Interviewer: What surface of the target does this binder cover?

Designer: A mostly helical face of the Antitoxin Xre/MbcA/ParS-like toxin-binding domain-containing protein from Terriglobia. It is largely greasy, with polar and charged residues mixed in. The binder is a nanobody, and all three of its variable loops, the CDRs, reach that face. Both the structures and the verdicts on binding here are computed; nothing is measured.

Interviewer: Here are the two sequences we start from, each numbered straight along its chain.

Target: MATTPSNREFETIPPGRFITLSVRAGEVFANHQKALGWLQTPNPSLSGRTPLEATATEEGFQEADEVLTRIEFGVLG

Starting nanobody: QVQLQESGGGLVQAGGSLRLSCAASGSITSITVLGWYRQAPGKQRELVAHSFIYGITNYADSVKGRFTISRDNAKNTVYLQMNSLKPEDTAVYYCNARKFTSPYNEDEYWGQGTQVTVSS

Interviewer: Which nanobody residues do the touching at the outset?

Designer: In CDR1, V33 sits on target I19. In CDR2, F52 and I56 cover target F18, I56 also reaches L36, and I53 meets I19. Y54 lies among target S22, H32, L36 and L39, and its side chain hydrogen-bonds to the backbone of S22. In CDR3, R98 rests on P15, F100 on P15, G16 and I19, and P103 on R17, T20 and F61. Y104 contacts E58 and hydrogen-bonds to it.

Interviewer: The first round is a single CDR2 swap, Y54L. Leucine is greasy too, so does it serve?

Designer: No, Y54L is strongly disfavored by the calculation, and the parent sequence stays as it is. Y54 both fills a space between S22, H32, L36 and L39 and hydrogen-bonds to the S22 backbone. The model cannot place the leucine variant with confidence, so there are no new contacts to read. A likely reason is that leucine has no hydroxyl to make that bond.

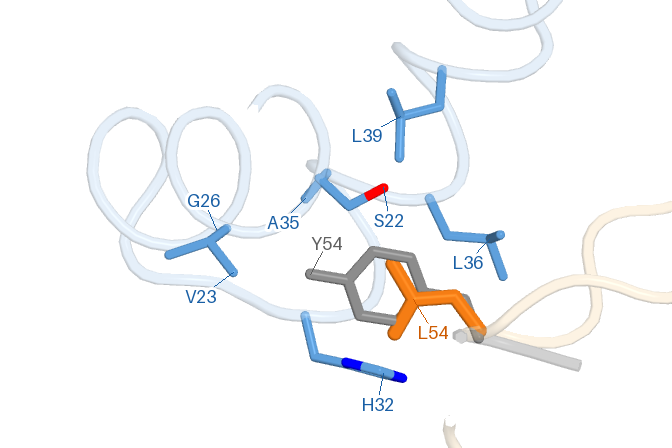
Y54L in CDR2, with the old side chain gray, the new one orange and target residues S22, V23, G26, H32, A35, L36 and L39 blue. Dashes in these pictures mark polar contacts in a single prediction; some don't hold up in repeat predictions, and the text doesn't count them.

Interviewer: Next, Y54L comes with a neighboring swap, I53P. What happens to the pair?

Designer: Predicted binding is reduced, plainly though not drastically, and the parent sequence is kept. I53 starts out against target I19, and Y54 has the contacts just described. Neither replacement gets a reliable placement. Loss of the tyrosine hydroxyl may again matter, but this round cannot say what P53 does by itself.

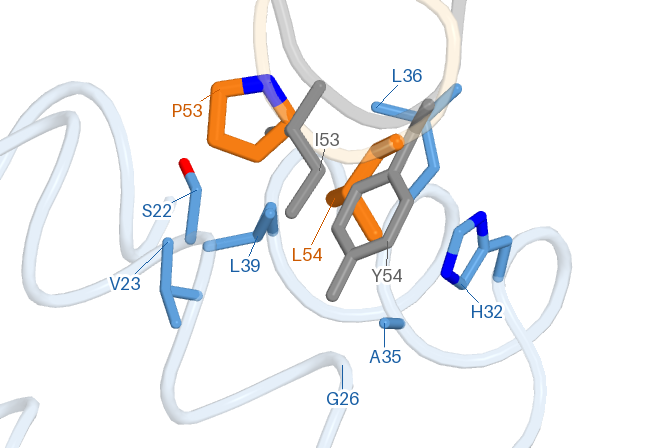
Y54L and I53P in CDR2, beside target residues S22, V23, G26, H32, A35, L36 and L39.

Interviewer: Now CDR3, with F100Y alone. That adds one hydroxyl to an aromatic ring. Does the target notice?

Designer: Hardly: predicted binding is essentially unchanged, so the swap is not carried forward. Y100 touches the same target residues as F100 did, namely P15, G16 and I19. Both side chains are aromatic, which probably explains why one can stand in for the other here.

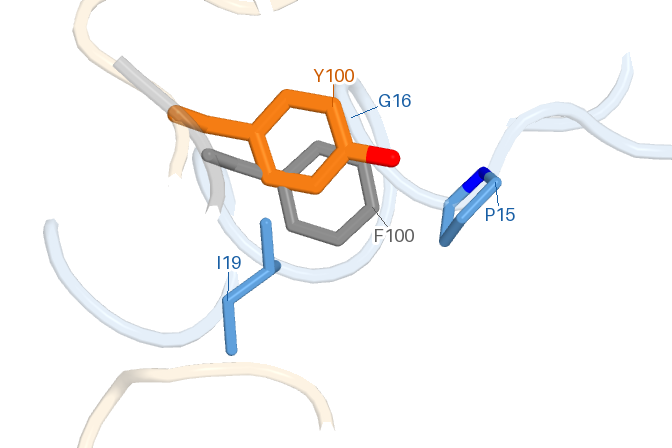
F100Y in CDR3, facing target residues P15, G16 and I19.

Interviewer: The following round has three swaps: Y54F in CDR2, with R98P and S102L in CDR3. How do they do together?

Designer: Predicted affinity falls a long way, and the parent sequence stands. Before the change, Y54 has its hydrogen bond and its packing, R98 lies on target P15, and S102 makes only marginal contact with G16 and T20. The variant's binding pose is too uncertain to compare. Phenylalanine keeps the ring but loses the hydroxyl, which could contribute, yet the three swaps cannot be told apart.

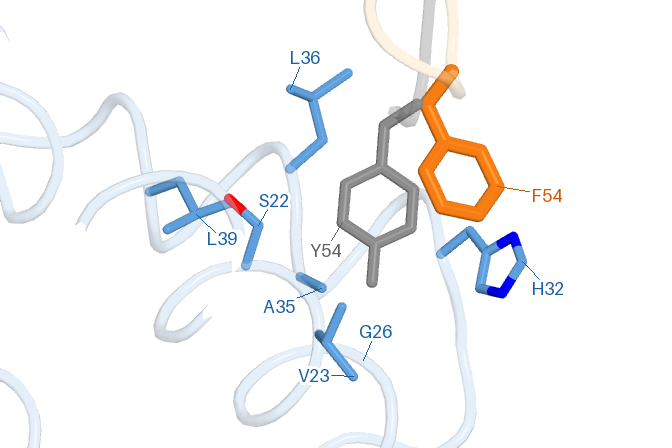
Y54F, with the variant laid onto the earlier design's pose, near target residues S22, V23, G26, H32, A35, L36 and L39.

Interviewer: Then T57N in CDR2 is paired with R98K in CDR3. What is the verdict?

Designer: The pair is favored by the calculation, and both swaps enter the parent sequence. K98 stays on target P15, as R98 did, and both side chains are long and positively charged. Position 57 has no steady target contact before or after. The nanobody does settle into a slightly different pose, in which N58 gains contact with target I13. That gain may help, but the contacts don't show which swap deserves the credit.

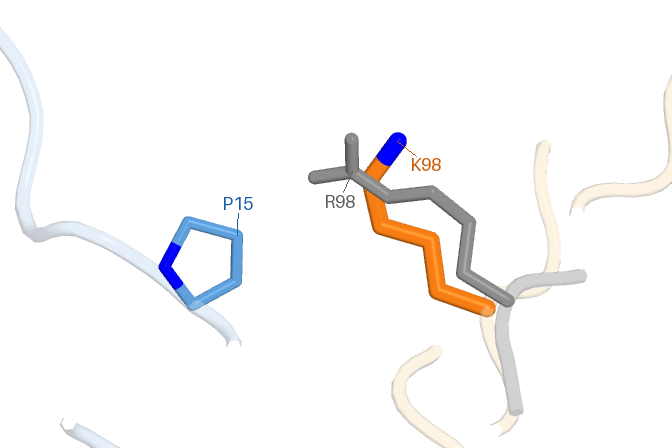
R98K in CDR3, next to target residue P15.

Interviewer: On that new parent, I56V trims one carbon from a CDR2 side chain. Better or worse?

Designer: Predicted binding is improved, and V56 is carried forward. In the shifted pose, I56 touches target F18, L36 and L52; V56 keeps only F18. So the prediction improves while the contact list shrinks, with another small shift in pose. Perhaps the smaller side chain lets the loop sit more comfortably, though the contacts alone don't prove it.

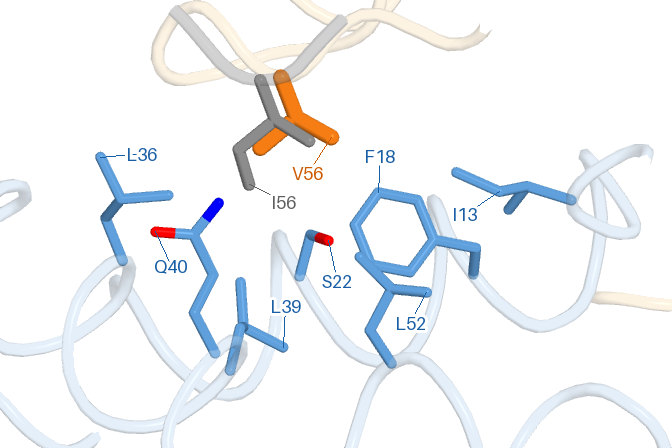
I56V in CDR2, shown with target residues I13, F18, S22, L36, L39, Q40 and L52.

Interviewer: The next round combines F52W in CDR2 with S102H in CDR3. Is there room for the larger ring?

Designer: Apparently not in this combination: predicted affinity decreases sharply, and the parent sequence is unchanged. F52 now lies against target I13, P15 and F18, while S102 only grazes T20. With both swaps in place, the model gives no dependable arrangement. Tryptophan's extra bulk is a possible cause, but histidine changes at the same time, so neither can be blamed alone.

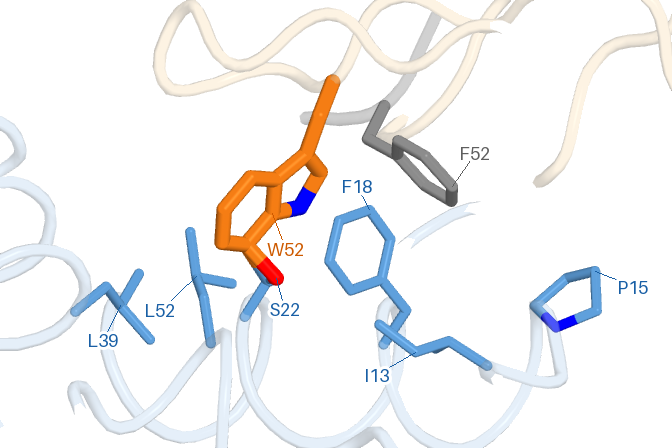
F52W in CDR2, around target residues I13, P15, F18, S22, L39 and L52.

Interviewer: F100Y returns, this time with S102G and E108Q, all in CDR3. Does the company matter?

Designer: It seems to, because the trio is heavily disfavored by the calculation and is dropped. F100 rests on target P15, G16 and I19, S102 is at the edge of T20, and E108 has no steady contact. No trustworthy pose emerges for the variant. F100Y alone made no real difference in the original parent, so the fault may lie with S102G, E108Q or the combination. Glycine could loosen the loop, but that remains a guess.

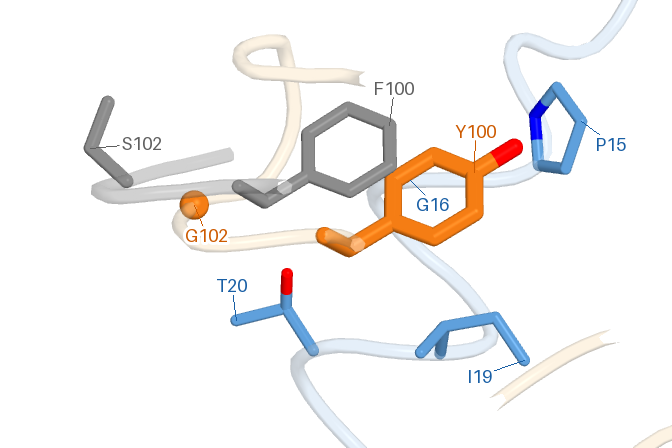
F100Y and S102G in CDR3, with target residues P15, G16, I19 and T20.

Interviewer: Y54L is back as a lone swap, now on the improved parent. Is it tolerated this time?

Designer: No, predicted binding is again greatly reduced, and Y54 remains. In this parent the tyrosine also reaches target A35, besides S22, H32, L36 and L39, and it still hydrogen-bonds to the S22 backbone. Leucine once more leaves the model unsure of the pose. The same loss in two different parents strengthens the inference that a greasy side chain without a hydroxyl is not enough here.

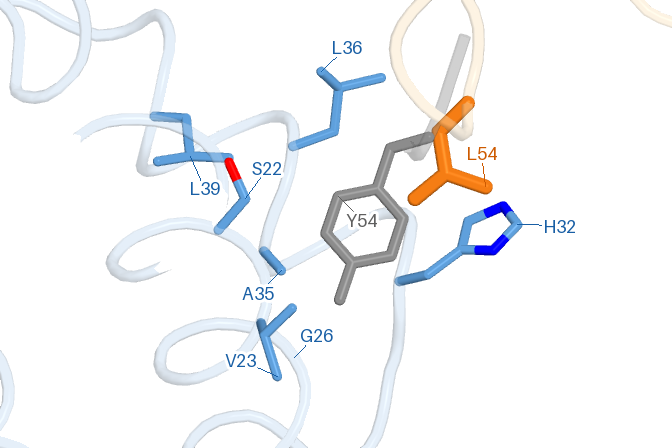
Y54L on the newer parent, laid onto the earlier design's pose, with target residues S22, V23, G26, H32, A35, L36 and L39.

Interviewer: What about three CDR2 neighbors at once, I53P, Y54L and G55E?

Designer: Predicted affinity falls steeply, and none of the three is kept. I53 sits on target I19, Y54 has its usual contacts, and G55 has no steady one. The altered loop cannot be positioned confidently. Y54L alone is already costly in this parent, which may account for much of the drop; the separate effects of P53 and E55 stay unknown.

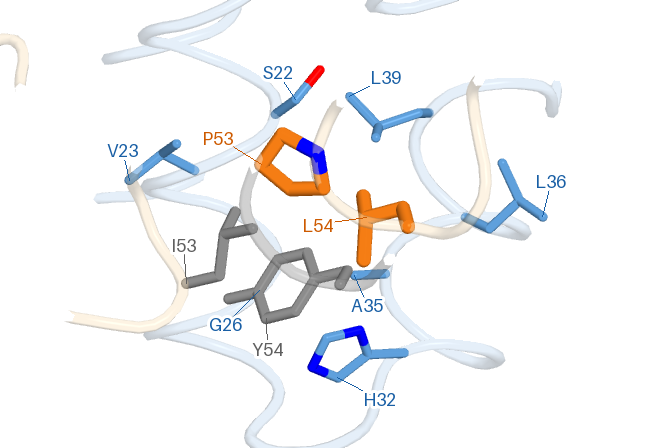
Y54L and I53P on the newer parent, near target residues S22, V23, G26, H32, A35, L36 and L39.

Interviewer: Y54D, F100M and S102P come next, so CDR2 and CDR3 both change. The result?

Designer: The set is strongly disfavored by the calculation, and the parent sequence holds. Y54 and F100 have substantial contacts to lose, whereas S102 just skims target T20. The model finds no convincing pose. Aspartate is small and negatively charged, a poor match for a spot lined by A35, L36 and L39, but the other two swaps may contribute as well.

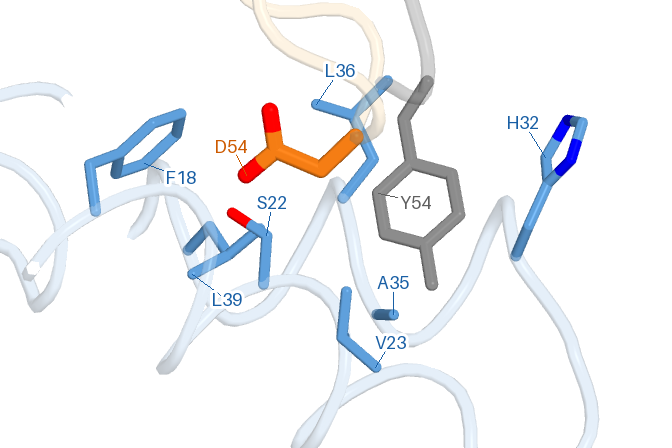
Y54D, laid onto the earlier design's pose, with target residues F18, S22, V23, H32, A35, L36 and L39.

Interviewer: Here is a single swap, N58K in CDR2. Could a longer side chain reach further?

Designer: It doesn't pay off: predicted binding is much reduced, and N58 stays. The asparagine touches target T12 and I13. For the lysine variant, the calculation offers no firm placement. The likeliest objection is a long, charged side chain next to greasy I13, and with only one swap, the loss does belong to N58K.

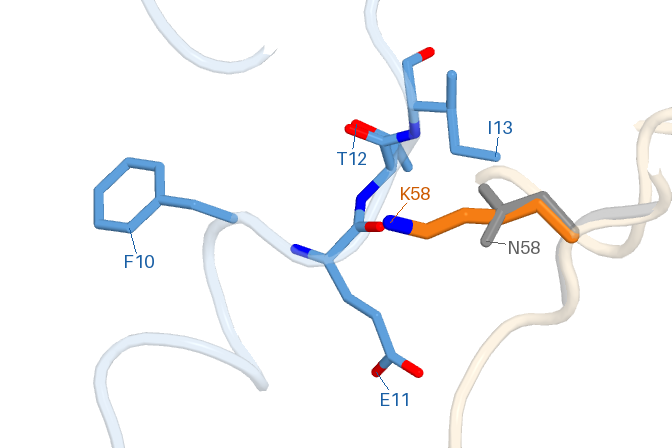
N58K in CDR2, laid onto the earlier design's pose, with target residues F10, E11, T12 and I13.

Interviewer: The next round has I31R in CDR1, N58S in CDR2 and K98R in CDR3, the last restoring the original arginine. How does it land?

Designer: Predicted affinity increases, and all three swaps join the parent sequence. I31 touches target I19 and V23; R31 keeps only V23. S58 holds I13 but gives up T12, and R98 stays on P15 just as K98 did. The contact list doesn't get longer, so it doesn't explain the gain. S58 is at least small and uncharged, which suits that spot better than lysine, but no single swap can claim the credit.

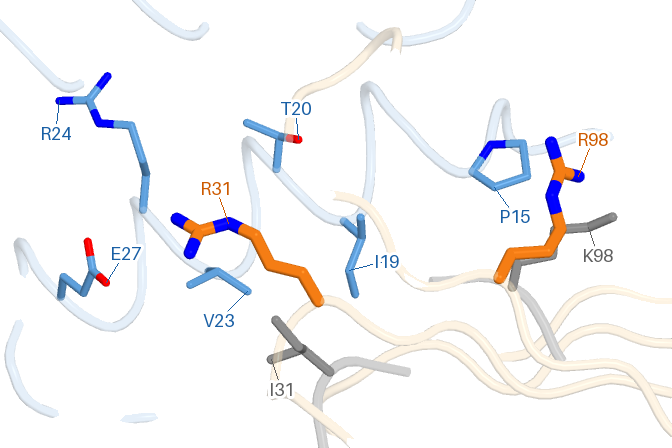
I31R and K98R, with target residues P15, I19, T20, V23, R24 and E27.

Interviewer: Y59W in CDR2 is tried with F100M in CDR3. Does the tryptophan find something to hold?

Designer: It does, yet the pair is heavily disfavored by the calculation and goes no further. W59 picks up target N7, where Y59 has no steady contact. M100 still touches P15, G16 and I19, but the binding pose shifts. Methionine is not aromatic, which may matter at position 100, though the contacts leave the size of the drop unexplained.

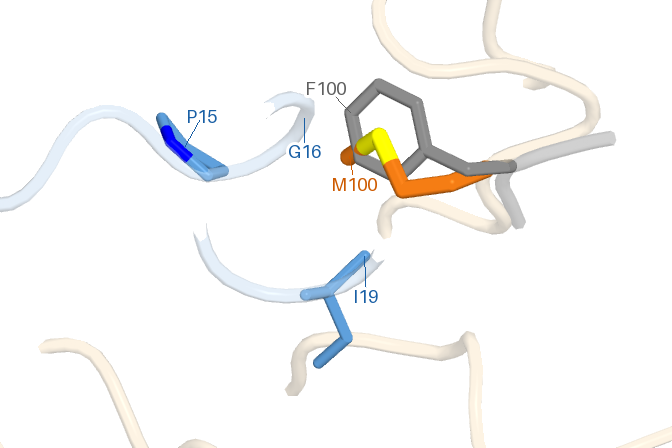
F100M in CDR3, against target residues P15, G16 and I19.

Interviewer: Now V56T in CDR2, with S102Q and Y104N in CDR3. Which contacts survive?

Designer: Some do, but predicted binding is reduced, and the parent sequence is retained. T56 still touches target F18, and Q102 brushes T20 as S102 did. The clear change is at 104: tyrosine contacts E58 and hydrogen-bonds to it, while asparagine has no steady contact. Y54 also loses L39. Asparagine's shorter side chain is a reasonable suspect, but the round does not isolate it.

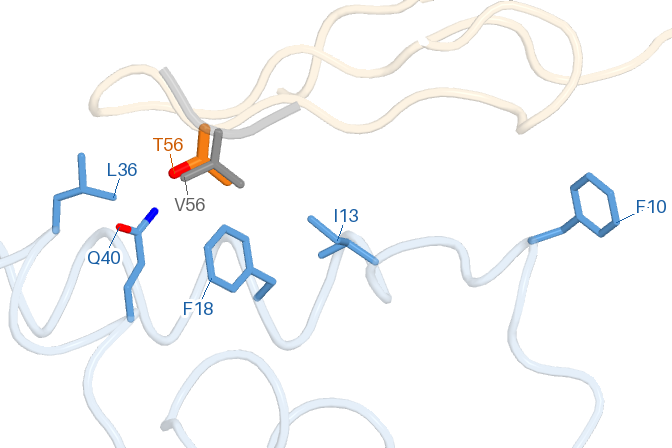
V56T in CDR2, with target residues F10, I13, F18, L36 and Q40.

Interviewer: Y54N goes in alone. Asparagine is polar and can hydrogen-bond, so can it replace the tyrosine?

Designer: Evidently not, as predicted affinity drops severely and Y54 is kept. The tyrosine spans target S22, H32, A35, L36 and L39 as well as bonding to the S22 backbone. The model cannot settle on a pose for N54. Asparagine is probably too small and too polar to replace the packing, even if it could form a hydrogen bond.

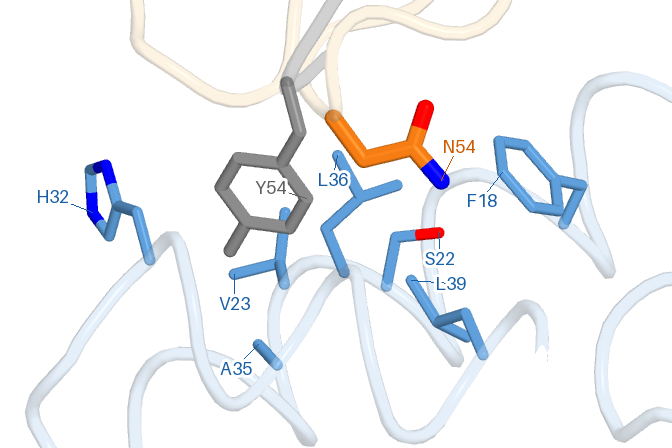
Y54N in CDR2, laid onto the earlier design's pose, with target residues F18, S22, V23, H32, A35, L36 and L39.

Interviewer: And Y54F with N57T and F100Y, where N57T restores the original threonine?

Designer: Predicted binding is reduced, and the parent sequence stays. This time the pose is readable. F54 keeps every packing partner, S22, H32, A35, L36 and L39, but loses the hydrogen bond to S22. Position 57 still just brushes I13, Y100 matches F100's contacts, and R31 even gains a hydrogen bond to T20. The missing tyrosine hydroxyl is the natural suspect, although N57T could also play a part.

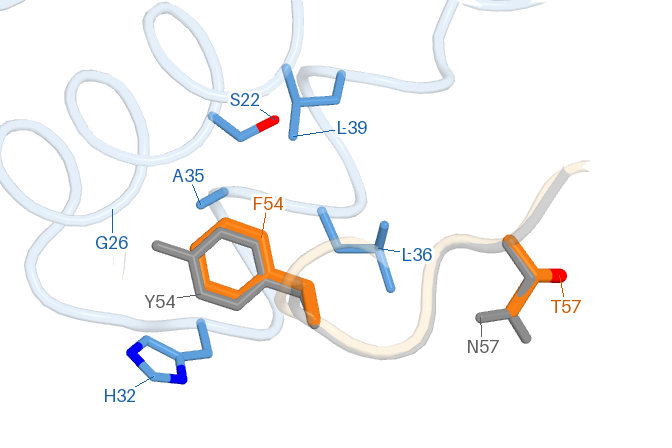
Y54F and N57T in CDR2, with the old binder laid onto the new pose and target residues S22, G26, H32, A35, L36 and L39.

Interviewer: So which sequence ends up on top?

Designer: The parent sequence left by the I31R, N58S and K98R round. Compared with the start, it carries I31R, I56V, T57N and N58S, with R98 back in its original form. Its predicted binding is far better than the starting design's, though confidence in the modelled interface is only moderate.

Final nanobody: QVQLQESGGGLVQAGGSLRLSCAASGSITSRTVLGWYRQAPGKQRELVAHSFIYGVNSYADSVKGRFTISRDNAKNTVYLQMNSLKPEDTAVYYCNARKFTSPYNEDEYWGQGTQVTVSS

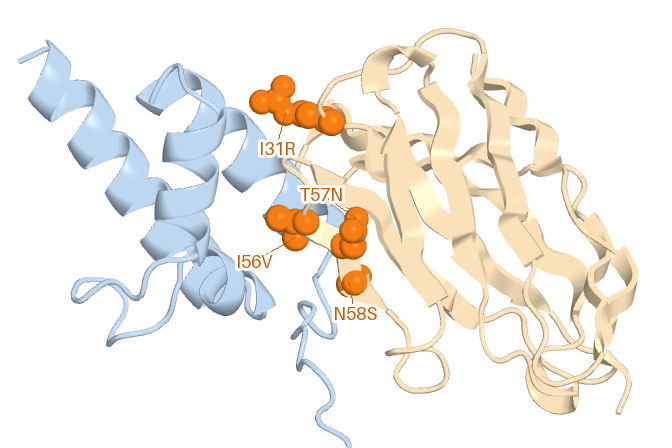
The whole final complex, with the target pale blue, the nanobody pale orange and the side chains that differ from the start as orange spheres.

Interviewer: What, then, does this target want from a binder?

Designer: Above all, the predictions favor tyrosine at 54, where a ring can pack among S22, H32, A35, L36 and L39 while its hydroxyl bonds to the S22 backbone. Leucine and asparagine each fail there alone; phenylalanine and aspartate fail only in company, so their own cost is less certain.

Around target F18, they favor F52 and a compact, greasy V56. Tryptophan at 52 and threonine at 56 appear only in losing mixtures. At 58, near I13, a small, uncharged serine fits the best design, and lysine is to be avoided.

For the patch of P15, G16 and I19, an aromatic residue at 100 is the safe choice: tyrosine matches phenylalanine when tested alone, while methionine is doubtful. Arginine or lysine at 98 can rest on P15. Y104 is worth keeping for E58, though its loss is never tested alone. V33, I53 and P103 also line the final interface, but no round isolates them.

R31 and N57 belong to the best design without proof of their separate value. Position 102 is an open question, since every replacement there arrives with other swaps. The broad lesson is that matching the greasy surface is not enough: the predictions also favor keeping the polar contacts at S22 and E58, and a longer contact list does not guarantee a better design.